Mutational analysis of a minibinder against a DjlA N-terminal domain-containing protein

The target is the co-chaperone DjlA N-terminal domain-containing protein from Burkholderiales.

Target sequence: MTIDQGDVMTRQHVLTLMACMLSTAHVDGVTPQELALMKTFYEQSGVAGLPPFADDEGVYGDHSALAAQSASDVAFAEQLVLMSFMTAYADGHLTDGERTHVMAIAAKAGLSNERTNELLLHVKDTLIGSLAMLPDAESVAMVAKGL

Starting binder sequence: MKKLTKKQKIEFHKKVVDELDDFLVEFFAEIFIKGGYGSNSISIEELLDIIGEKFKKILKEIEEELQ

A model of the two together, with the target as the first chain:
């Protein structure tokens, strides 16, 4: 029985995500919680032939070259960029360094700066829109400042 | 429906920041295990919807806990 690796996740997809997400996490320093998240993702991917999890993105490949290889699959390229932004938000703040780093990944993956900024705005709008359900405007403003 | 006190607003902010890691762990586990990549992948719009629903649930739970 062959698992549907091309339709769910391939070895190449997992290596690319790990390389890009870890390089993003390392921009301003990686936390134990970010490592645990990536380890869980990696070990639960269900993909055969993966190297053991490591905190060194180089184990998975050069993130810039892997991102460039993703340019042939726009859907995956956009997922890669979104997941990189979500990794950067793990501590509640997207720093300028992290944003610049993800913009570079997105460019290698064939996304325009305009499309990448649109994806980031969609993430922010989604998080901020969820805050609008709360009755206390001051609490909303405090959380929104970090986004 | 009640306004939070100043002390509760500080606690709310702290809990939201602390829960973002847990939110991301749950999100990644659901999407990367269940979703898919490439031709059968979950769309960006669907990913954003899932992000919003999970974040709203966490915010509501934290607010209710503080009330």
């Amino acid at each position: 029985m062959t698992i549907d690796q091309g339709d769910v996740m391939t070895r190449q997809h997992v290596l690319t995500l790990m390389a890009c997400m870890l390089s993003t996490a390392h921009v301003d320093g990686v936390t134990p919680q970010e490592l645990a998240l990536m380890k869980t993702f990696y070990e639960q991917s269900g993909v055969a032939g993966l190297p053991p999890f490591a905190d060194d993105e180089g184990v998975y490949g050069d993130h810039s070259a892997l991102a460039a290889q993703s340019a042939s699959d726009v859907a995956f390229a956009e997922q890669l960029v979104l997941m990189s932004f979500m990794t950067a938000y793990a501590d509640g703040h997207l720093t300028d360094g992290e944003r610049t780093h993800v913009m570079a990944i997105a460019a290698k993956a064939g996304l325009s700066n305009e499309r990448t900024n649109e994806l980031l705005l969609h993430v922010k709008d989604t998080l901020i829109g969820s805050l609008a359900m709360l009755p206390d405007a001051e609490s909303v403003a405090m959380v929104a400042k970090g986004l | 429906m009640k306004k939070l006190t100043k002390k509760q607003k500080i606690e709310f902010h702290k809990k939201v920041v602390d829960e973002l890691d847990d939110f991301l762990v749950e999100f990644f586990a659901e999407i990367f295990i269940k979703g898919g990549y490439g031709s059968n992948s979950i769309s960006i719009e669907e990913l954003l919807d899932i992000i919003g629903e999970k974040f709203k649930k966490i915010l509501k739970e934290i607010e209710e806990e503080l009330q």

All structures are computed, and every effect on binding is a prediction drawn from them rather than a measurement.

1. When the binder mutations lysine 9 to threonine, phenylalanine 12 to glutamate and aspartate 21 to asparagine are applied, binding is predicted to weaken. Originally, Lys9 forms salt bridges with target Asp136 and Glu138, Phe12 rests on target Leu134, Ser139 and Val143, and Asp21 meets target Gln33. The mutant cannot be placed reliably, but removing a complementary charge and putting a carboxylate near hydrophobic side chains are both plausible costs.

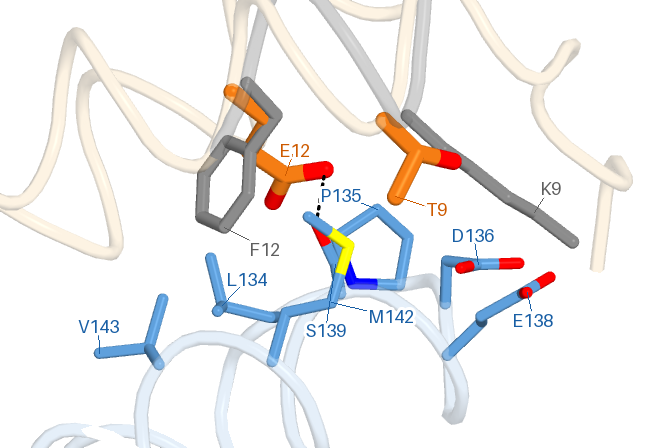
Lysine 9 to threonine and phenylalanine 12 to glutamate, with old side chains gray, new ones orange and target residues, including Leu134, Asp136, Glu138 and Val143, blue. Each close-up shows one of several predicted models, with close polar atoms joined by dashes; the text goes by what most predictions agree on, which may be fewer bonds.

2. The lysine 2 to phenylalanine mutation seems to do little for predicted binding. Binder Lys2 lies in a terminal loop and only grazes target Pro135, so it probably has little to lose. The mutant's position on the target is uncertain.

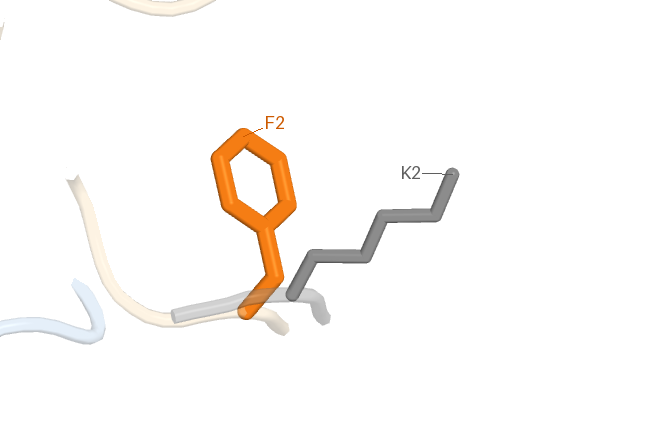
Lysine 2 to phenylalanine, with no target residue near enough to draw.

3. Carrying histidine 13 to valine, aspartate 21 to alanine and phenylalanine 55 to isoleucine, the binder is predicted to underperform the starting design, still the best so far. His13 normally contacts target Met142 and Val143, Asp21 meets target Gln33, and Phe55, in the second helix, covers target Leu127, Ser130 and Leu131. Smaller side chains may leave these surfaces underpacked, although no dependable model of the complex confirms this.

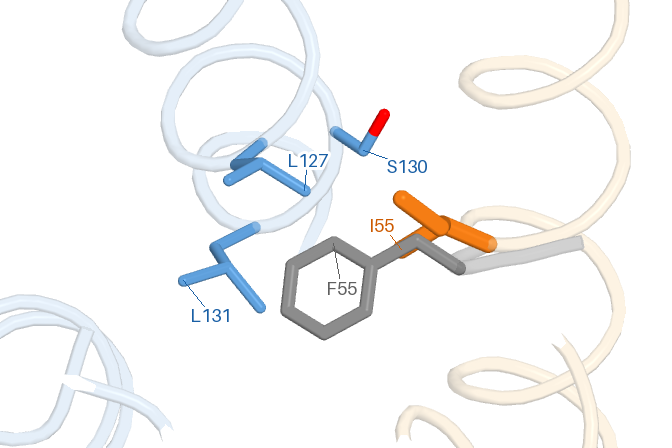
Phenylalanine 55 to isoleucine beside target Leu127, Ser130 and Leu131.

4. Together, aspartate 21 to proline, phenylalanine 32 to arginine and isoleucine 42 to methionine are expected to make a tighter binder, and are carried forward. Pro21 keeps the contact with target Gln33. Arg32 leaves target Met9 and Phe41 for Gln44 and Ser45, hydrogen bonding to the Gln44 backbone. In the loop between the binder's helices, Met42 only brushes target Gln79, where Ile42 made a backbone hydrogen bond. The arginine's new bond may contribute, but no mutation can be credited alone.

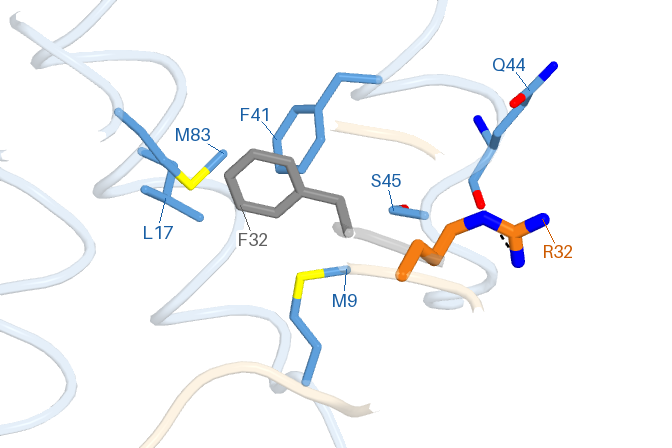
Phenylalanine 32 to arginine among target Met9, Phe41, Gln44 and Ser45.

5. The binder with methionine 1 to tyrosine and glycine 38 to tyrosine is predicted to bind far less avidly than the best design so far. Met1 has no stable target contact, whereas the backbone of Gly38 hydrogen bonds to target Gln79. A bulky ring could distort the connecting loop there, though this mutant has no reliable binding geometry to inspect.

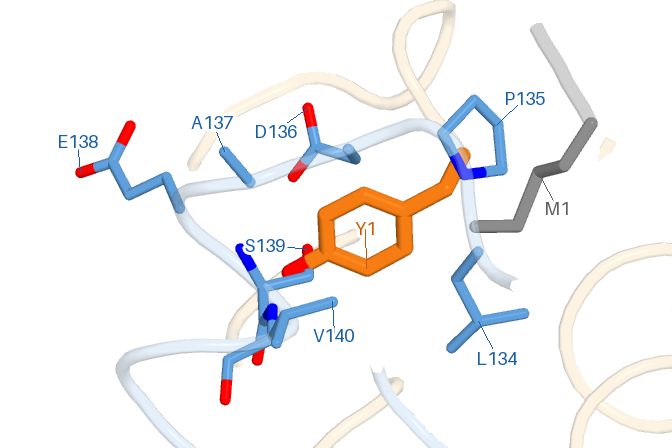
Methionine 1 to tyrosine, overlaid on the earlier design's pose, near target Leu134 through Val140.

6. In the tyrosine 37 to isoleucine mutant, the binder's predicted hold on the target is stronger, and the mutation is kept. This loop position retains target Met9, Phe76 and Met83 while exchanging Leu17 for Gln79. Elsewhere, binder Phe27 reaches target Met83, and binder Arg32 and Ser39 gain hydrogen bonds to target Gln44 and Asp73, respectively. A compact aliphatic side chain apparently lets the loop settle better against this largely hydrophobic patch.

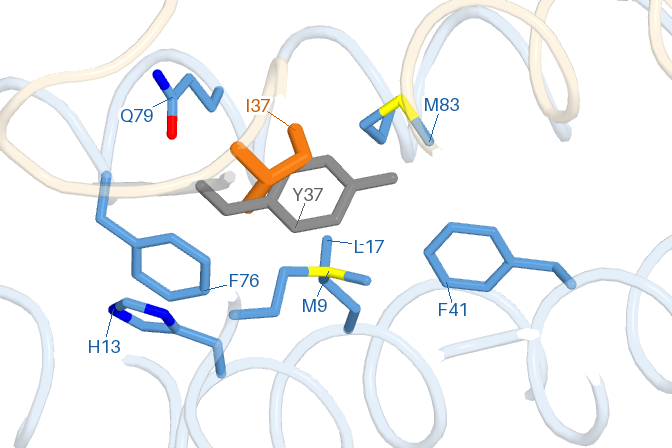
Tyrosine 37 to isoleucine among target Met9, Leu17, Phe76, Gln79 and Met83.

7. When leucine 24 to isoleucine is applied, predicted binding stays about the same, and the mutation is not adopted. Both isomers lie against target Leu37, Met86 and Ala90, suggesting that this site opposite the binder's first helix accepts either branching pattern. Changes elsewhere may cancel: binder Arg32 gains a hydrogen bond to the target Gln44 backbone, while binder Ser39 loses its bond to target Asp73.

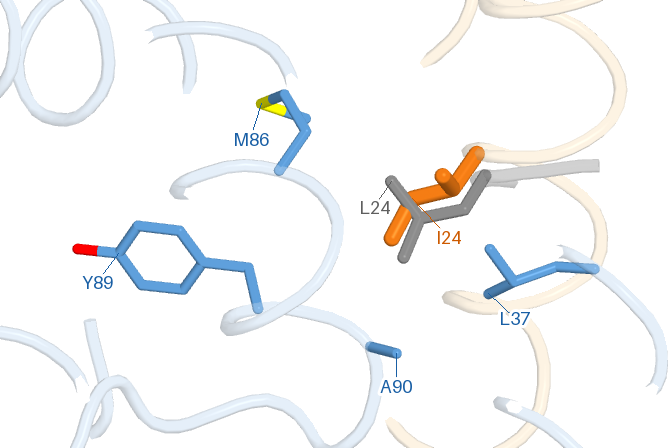
Leucine 24 to isoleucine against target Leu37, Met86, Tyr89 and Ala90.

8. Combining leucine 24 to isoleucine with glycine 38 to valine seems to hurt predicted binding greatly. Ile24 keeps target Met86 and Ala90 but loses Leu37. Val38 touches target Met9 and gives up the backbone hydrogen bond to target Gln79. Its loop neighbors Gly36, Ile37 and Ser39 also lose interactions with target Gln79, Phe76 and Asp73, respectively. Since Ile24 alone is neutral, valine is the likely cause, perhaps because it disfavors a backbone conformation open to glycine.

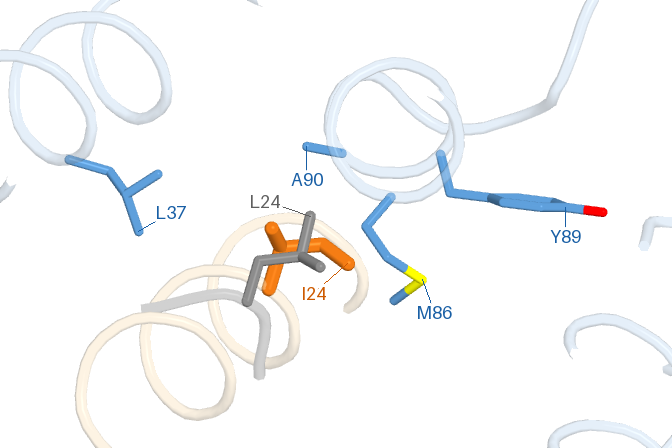
Leucine 24 to isoleucine beside target Leu37, Met86, Tyr89 and Ala90.

9. Carrying lysine 9 to arginine, leucine 20 to methionine and isoleucine 51 to methionine, the binder outperforms the best design so far in computed binding and replaces it. Arg9 keeps the salt bridge to target Glu138, trading Asp136 for a contact with Ser139. Met20 adds target Tyr89 to Gly92. Met51, in the second helix, retains target Met86 and Thr126 and exchanges Leu82 for Val123 and Leu127. Long, flexible methionines may fit these surfaces better, although the individual contributions are unresolved.

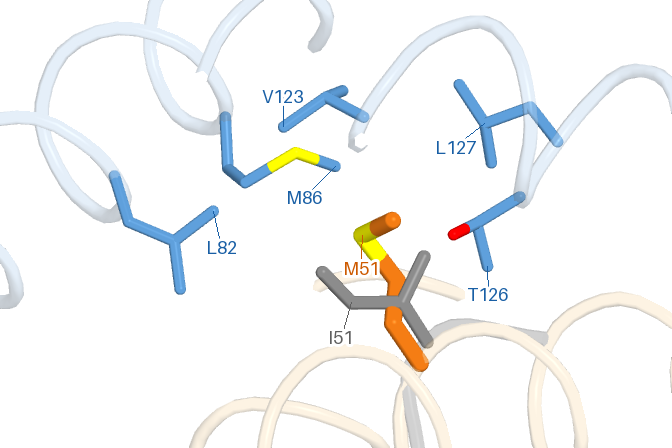
Isoleucine 51 to methionine among target Leu82, Met86, Val123, Thr126 and Leu127.

10. Phenylalanine 12 to isoleucine is expected to make the binder neither tighter nor looser than the best design so far. Ile12 keeps target Leu134 but no longer reaches Val143, and binder Gly52 loses its backbone hydrogen bond to target Ser130. The contacts do not explain why these losses cost so little. Phe12 stays.

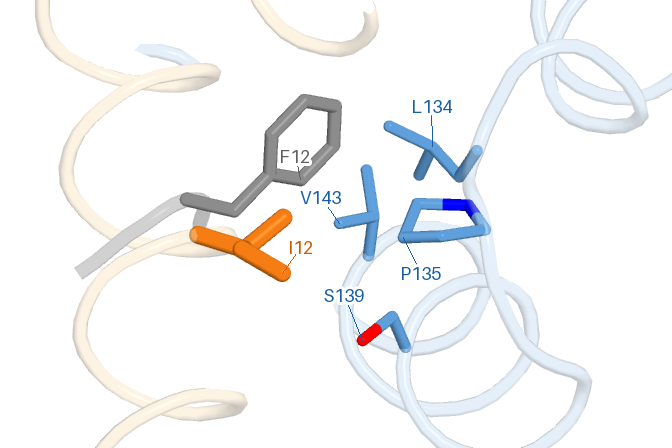
Phenylalanine 12 to isoleucine near target Leu134, Pro135, Ser139 and Val143.

11. The binder with arginine 32 to isoleucine is predicted to bind about as avidly as the best design so far, which stands. Ile32 gives up the hydrogen bond to the target Gln44 backbone but nestles among target Met9, Phe41, Gln44 and Ser45. Broader nonpolar packing seems to compensate for the lost polar interaction.

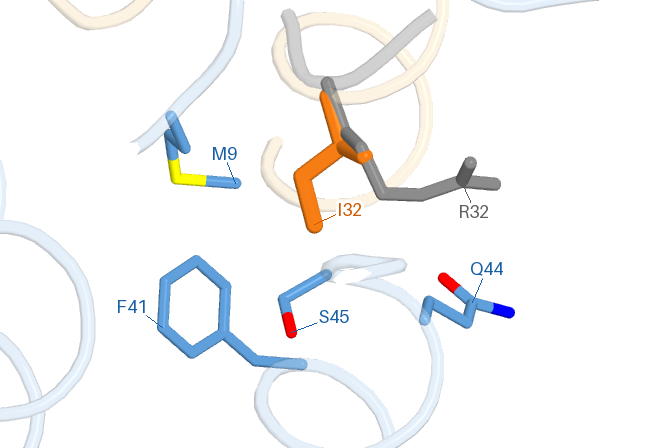
Arginine 32 to isoleucine among target Met9, Phe41, Gln44 and Ser45.

12. In the mutant with valine 17 to isoleucine, glycine 38 to valine and glutamine 67 to aspartate, the modelled hold on the target is weaker. Ile17 meets target Gly92, where valine only skimmed Asp91, and the binder's terminal residue remains without a lasting contact. Val38 leans on target Met9 and His13, while hydrogen bonds from binder positions 38 and 41 to target Gln79 disappear. Disruption of the loop is again the likeliest explanation.

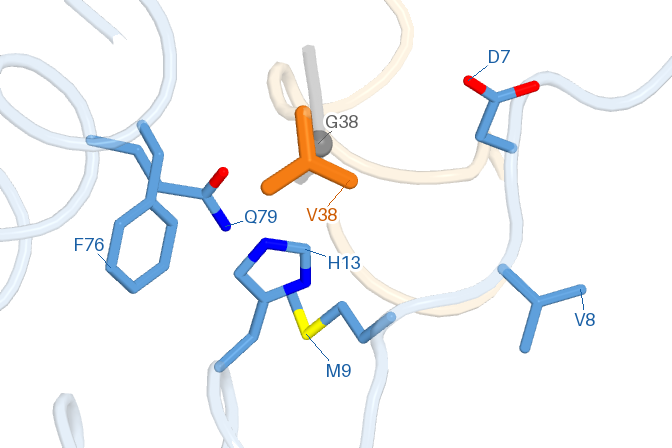
Glycine 38 to valine near target Met9, His13, Phe76 and Gln79.

13. When arginine 9 to lysine, methionine 51 to histidine and lysine 60 to valine are applied, binding is predicted to weaken sharply. Lys9 forms salt bridges with target Asp136 and Glu138, so it seems an unlikely culprit. His51 loses the methionine's contacts with target Met86, Val123, Thr126 and Leu127, and Val60 loses target Met133. Binder Phe23 also parts from target Met86 and Leu127. A polar imidazole probably suits this hydrophobic surface poorly, though its effect is not isolated.

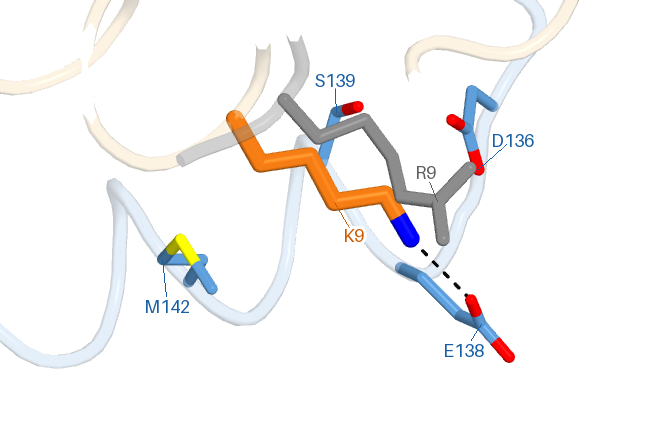
Arginine 9 to lysine beside target Asp136, Glu138, Ser139 and Met142.

14. The combination of isoleucine 10 to aspartate, histidine 13 to serine and isoleucine 44 to lysine seems to hurt predicted binding. Binder position 10 only grazes target Met142 with either residue. Ser13 keeps target Met142 but loses Val143, and Lys44 keeps target Leu119 but loses Glu78, forming no salt bridge despite the opposite charges. Reduced packing at either site could account for the decline.

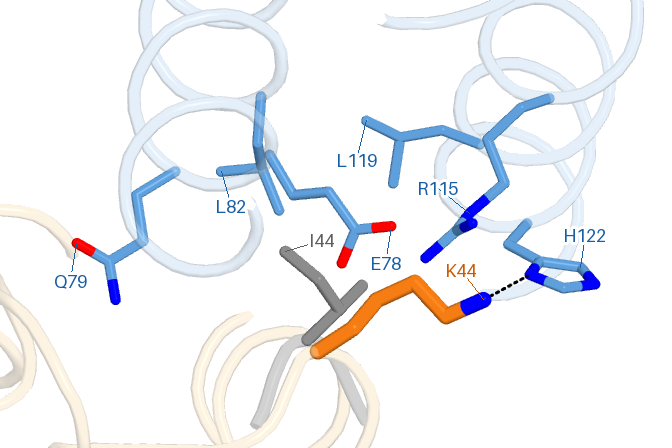
Isoleucine 44 to lysine near target Glu78, Leu82, Arg115 and Leu119.

15. Carrying phenylalanine 28 to isoleucine, the binder is predicted to underperform the best design so far. Phe28 projects from the first helix into a hydrophobic pocket lined by target Met21, Leu37, Phe41 and Met83. Isoleucine keeps the others but falls short of Met21. Hydrophobicity alone thus appears insufficient here, and the reach of the ring probably matters.

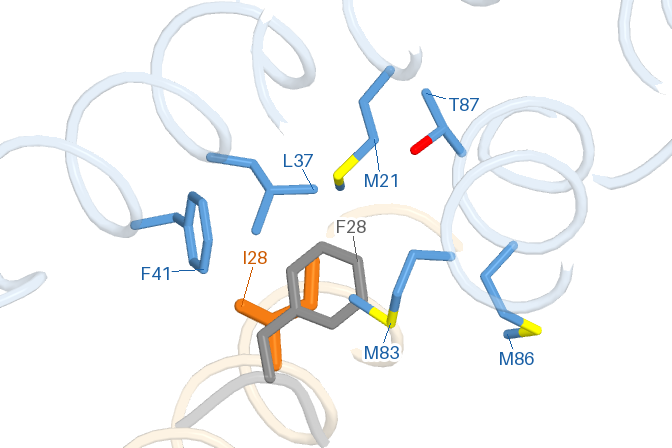
Phenylalanine 28 to isoleucine among target Met21, Leu37, Phe41 and Met83.

16. Proline 21 to alanine with valine 25 to leucine likely leaves predicted binding neither tighter nor looser, and neither mutation is retained. Ala21 meets target Gln33 as proline does, while Leu25 adds target Thr40 to the existing contact with Leu37. These first-helix positions appear to tolerate modest nonpolar changes, at least in combination.

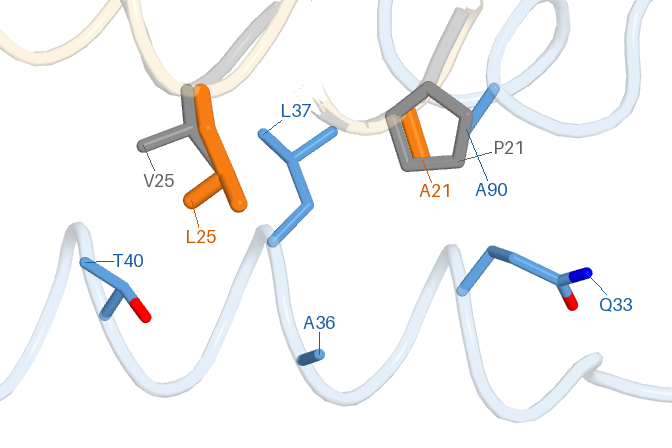
Proline 21 to alanine and valine 25 to leucine beside target Gln33, Leu37 and Thr40.

17. The binder with leucine 24 to isoleucine and arginine 32 to leucine is expected to bind more avidly than the best design so far, and both mutations are kept. Ile24 preserves contacts with target Leu37, Met86 and Ala90. Leu32 trades the arginine's hydrogen bond for packing against target Met9, Phe41, Gln44 and Ser45. Binder Met20 and Pro21 also gain target Ala90, and binder Met51 gains target Leu82. The earlier neutrality of Ile24 hints at a role for Leu32, but the background differs, and the neutral Ile32 touches the same residues. The pair may act through a subtly better overall fit.

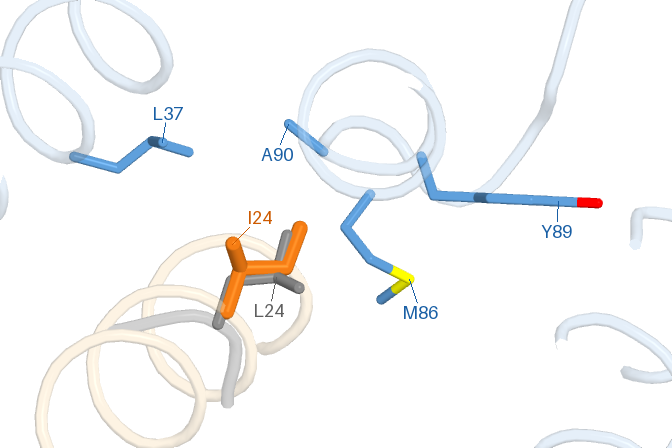
Leucine 24 to isoleucine among target Leu37, Met86, Tyr89 and Ala90.

18. In the mutant with proline 21 to alanine and glycine 38 to valine, the computed hold on the target is weaker. Ala21 keeps target Gln33 and forms a backbone hydrogen bond with Ala90. Val38, however, exchanges the bond to target Gln79 for contact with Thr10. Binder Ser41 also loses its bond to Gln79, and binder Ile37 leaves target Phe76, again suggesting a displaced loop.

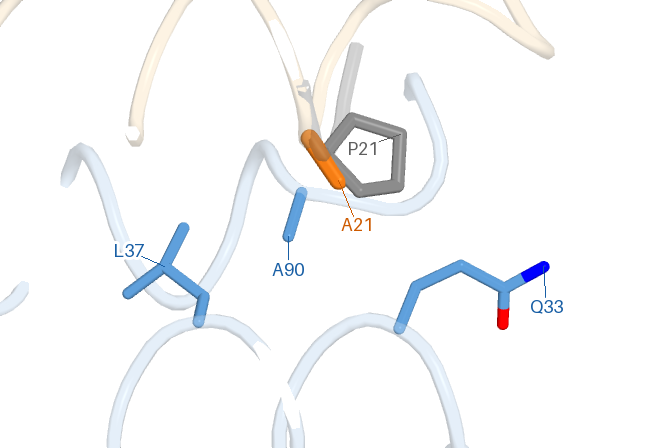
Proline 21 to alanine near target Gln33, Leu37 and Ala90.

19. When histidine 13 to lysine, isoleucine 33 to glutamate and serine 39 to glycine are applied, predicted binding persists essentially unchanged, and the mutations are not adopted. Lys13 preserves the contacts with target Met142 and Val143, presumably through its long aliphatic stem. Binder position 33 has no consistent partner before or after. Gly39 loses the hydrogen bond to target Asp73, which therefore appears dispensable.

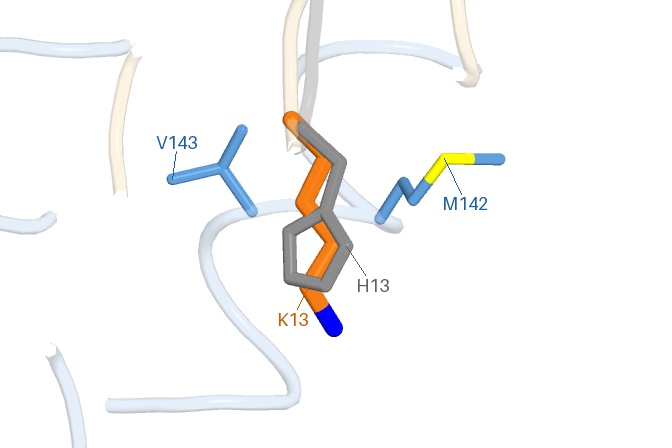
Histidine 13 to lysine against target Met142 and Val143.

The best design overall is mutant 17, which accumulates Arg9, Met20, Pro21, Ile24, Leu32, Ile37, Met42 and Met51. It has a confidently modelled interface and is predicted to bind far better than the starting design.

Final binder sequence: MKKLTKKQRIEFHKKVVDEMPDFIVEFFAEILIKGGIGSNSMSIEELLDIMGEKFKKILKEIEEELQ

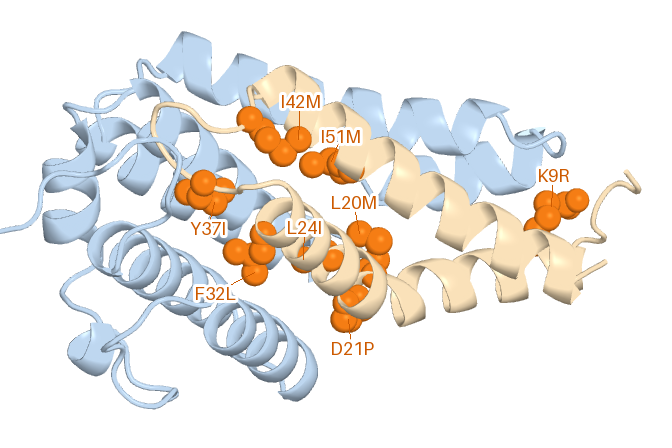
The whole final complex, with the target pale blue, the binder pale orange and side chains that differ from the start as orange spheres.

The predictions favor a broad hydrophobic face spanning both binder helices. On the first, a large ring at position 28 reaches target Met21, leucine or isoleucine at 24 covers target Leu37, Met86 and Ala90, and Met20 extends to target Tyr89. Binder position 32 accepts arginine or an aliphatic residue, with leucine in the best combination. On the second helix, Met51 and Phe55 supply nonpolar bulk around target Leu127.

In the binder's connecting loop, the predictions favor isoleucine over tyrosine at 37 and glycine at 38, whose backbone bonds to target Gln79. Near the binder's N terminus, they are consistent with a positive charge at 9 facing target Glu138, a hydrophobic residue at 12, and a side chain at 13 long enough to reach target Val143.

The clearest changes to avoid in the binder are a branched or bulky residue at 38 and a shorter side chain at 28. Glutamate at 12, small residues at 13, lysine at 44, histidine at 51 and isoleucine at 55 also look unfavorable, although each appears only alongside other mutations.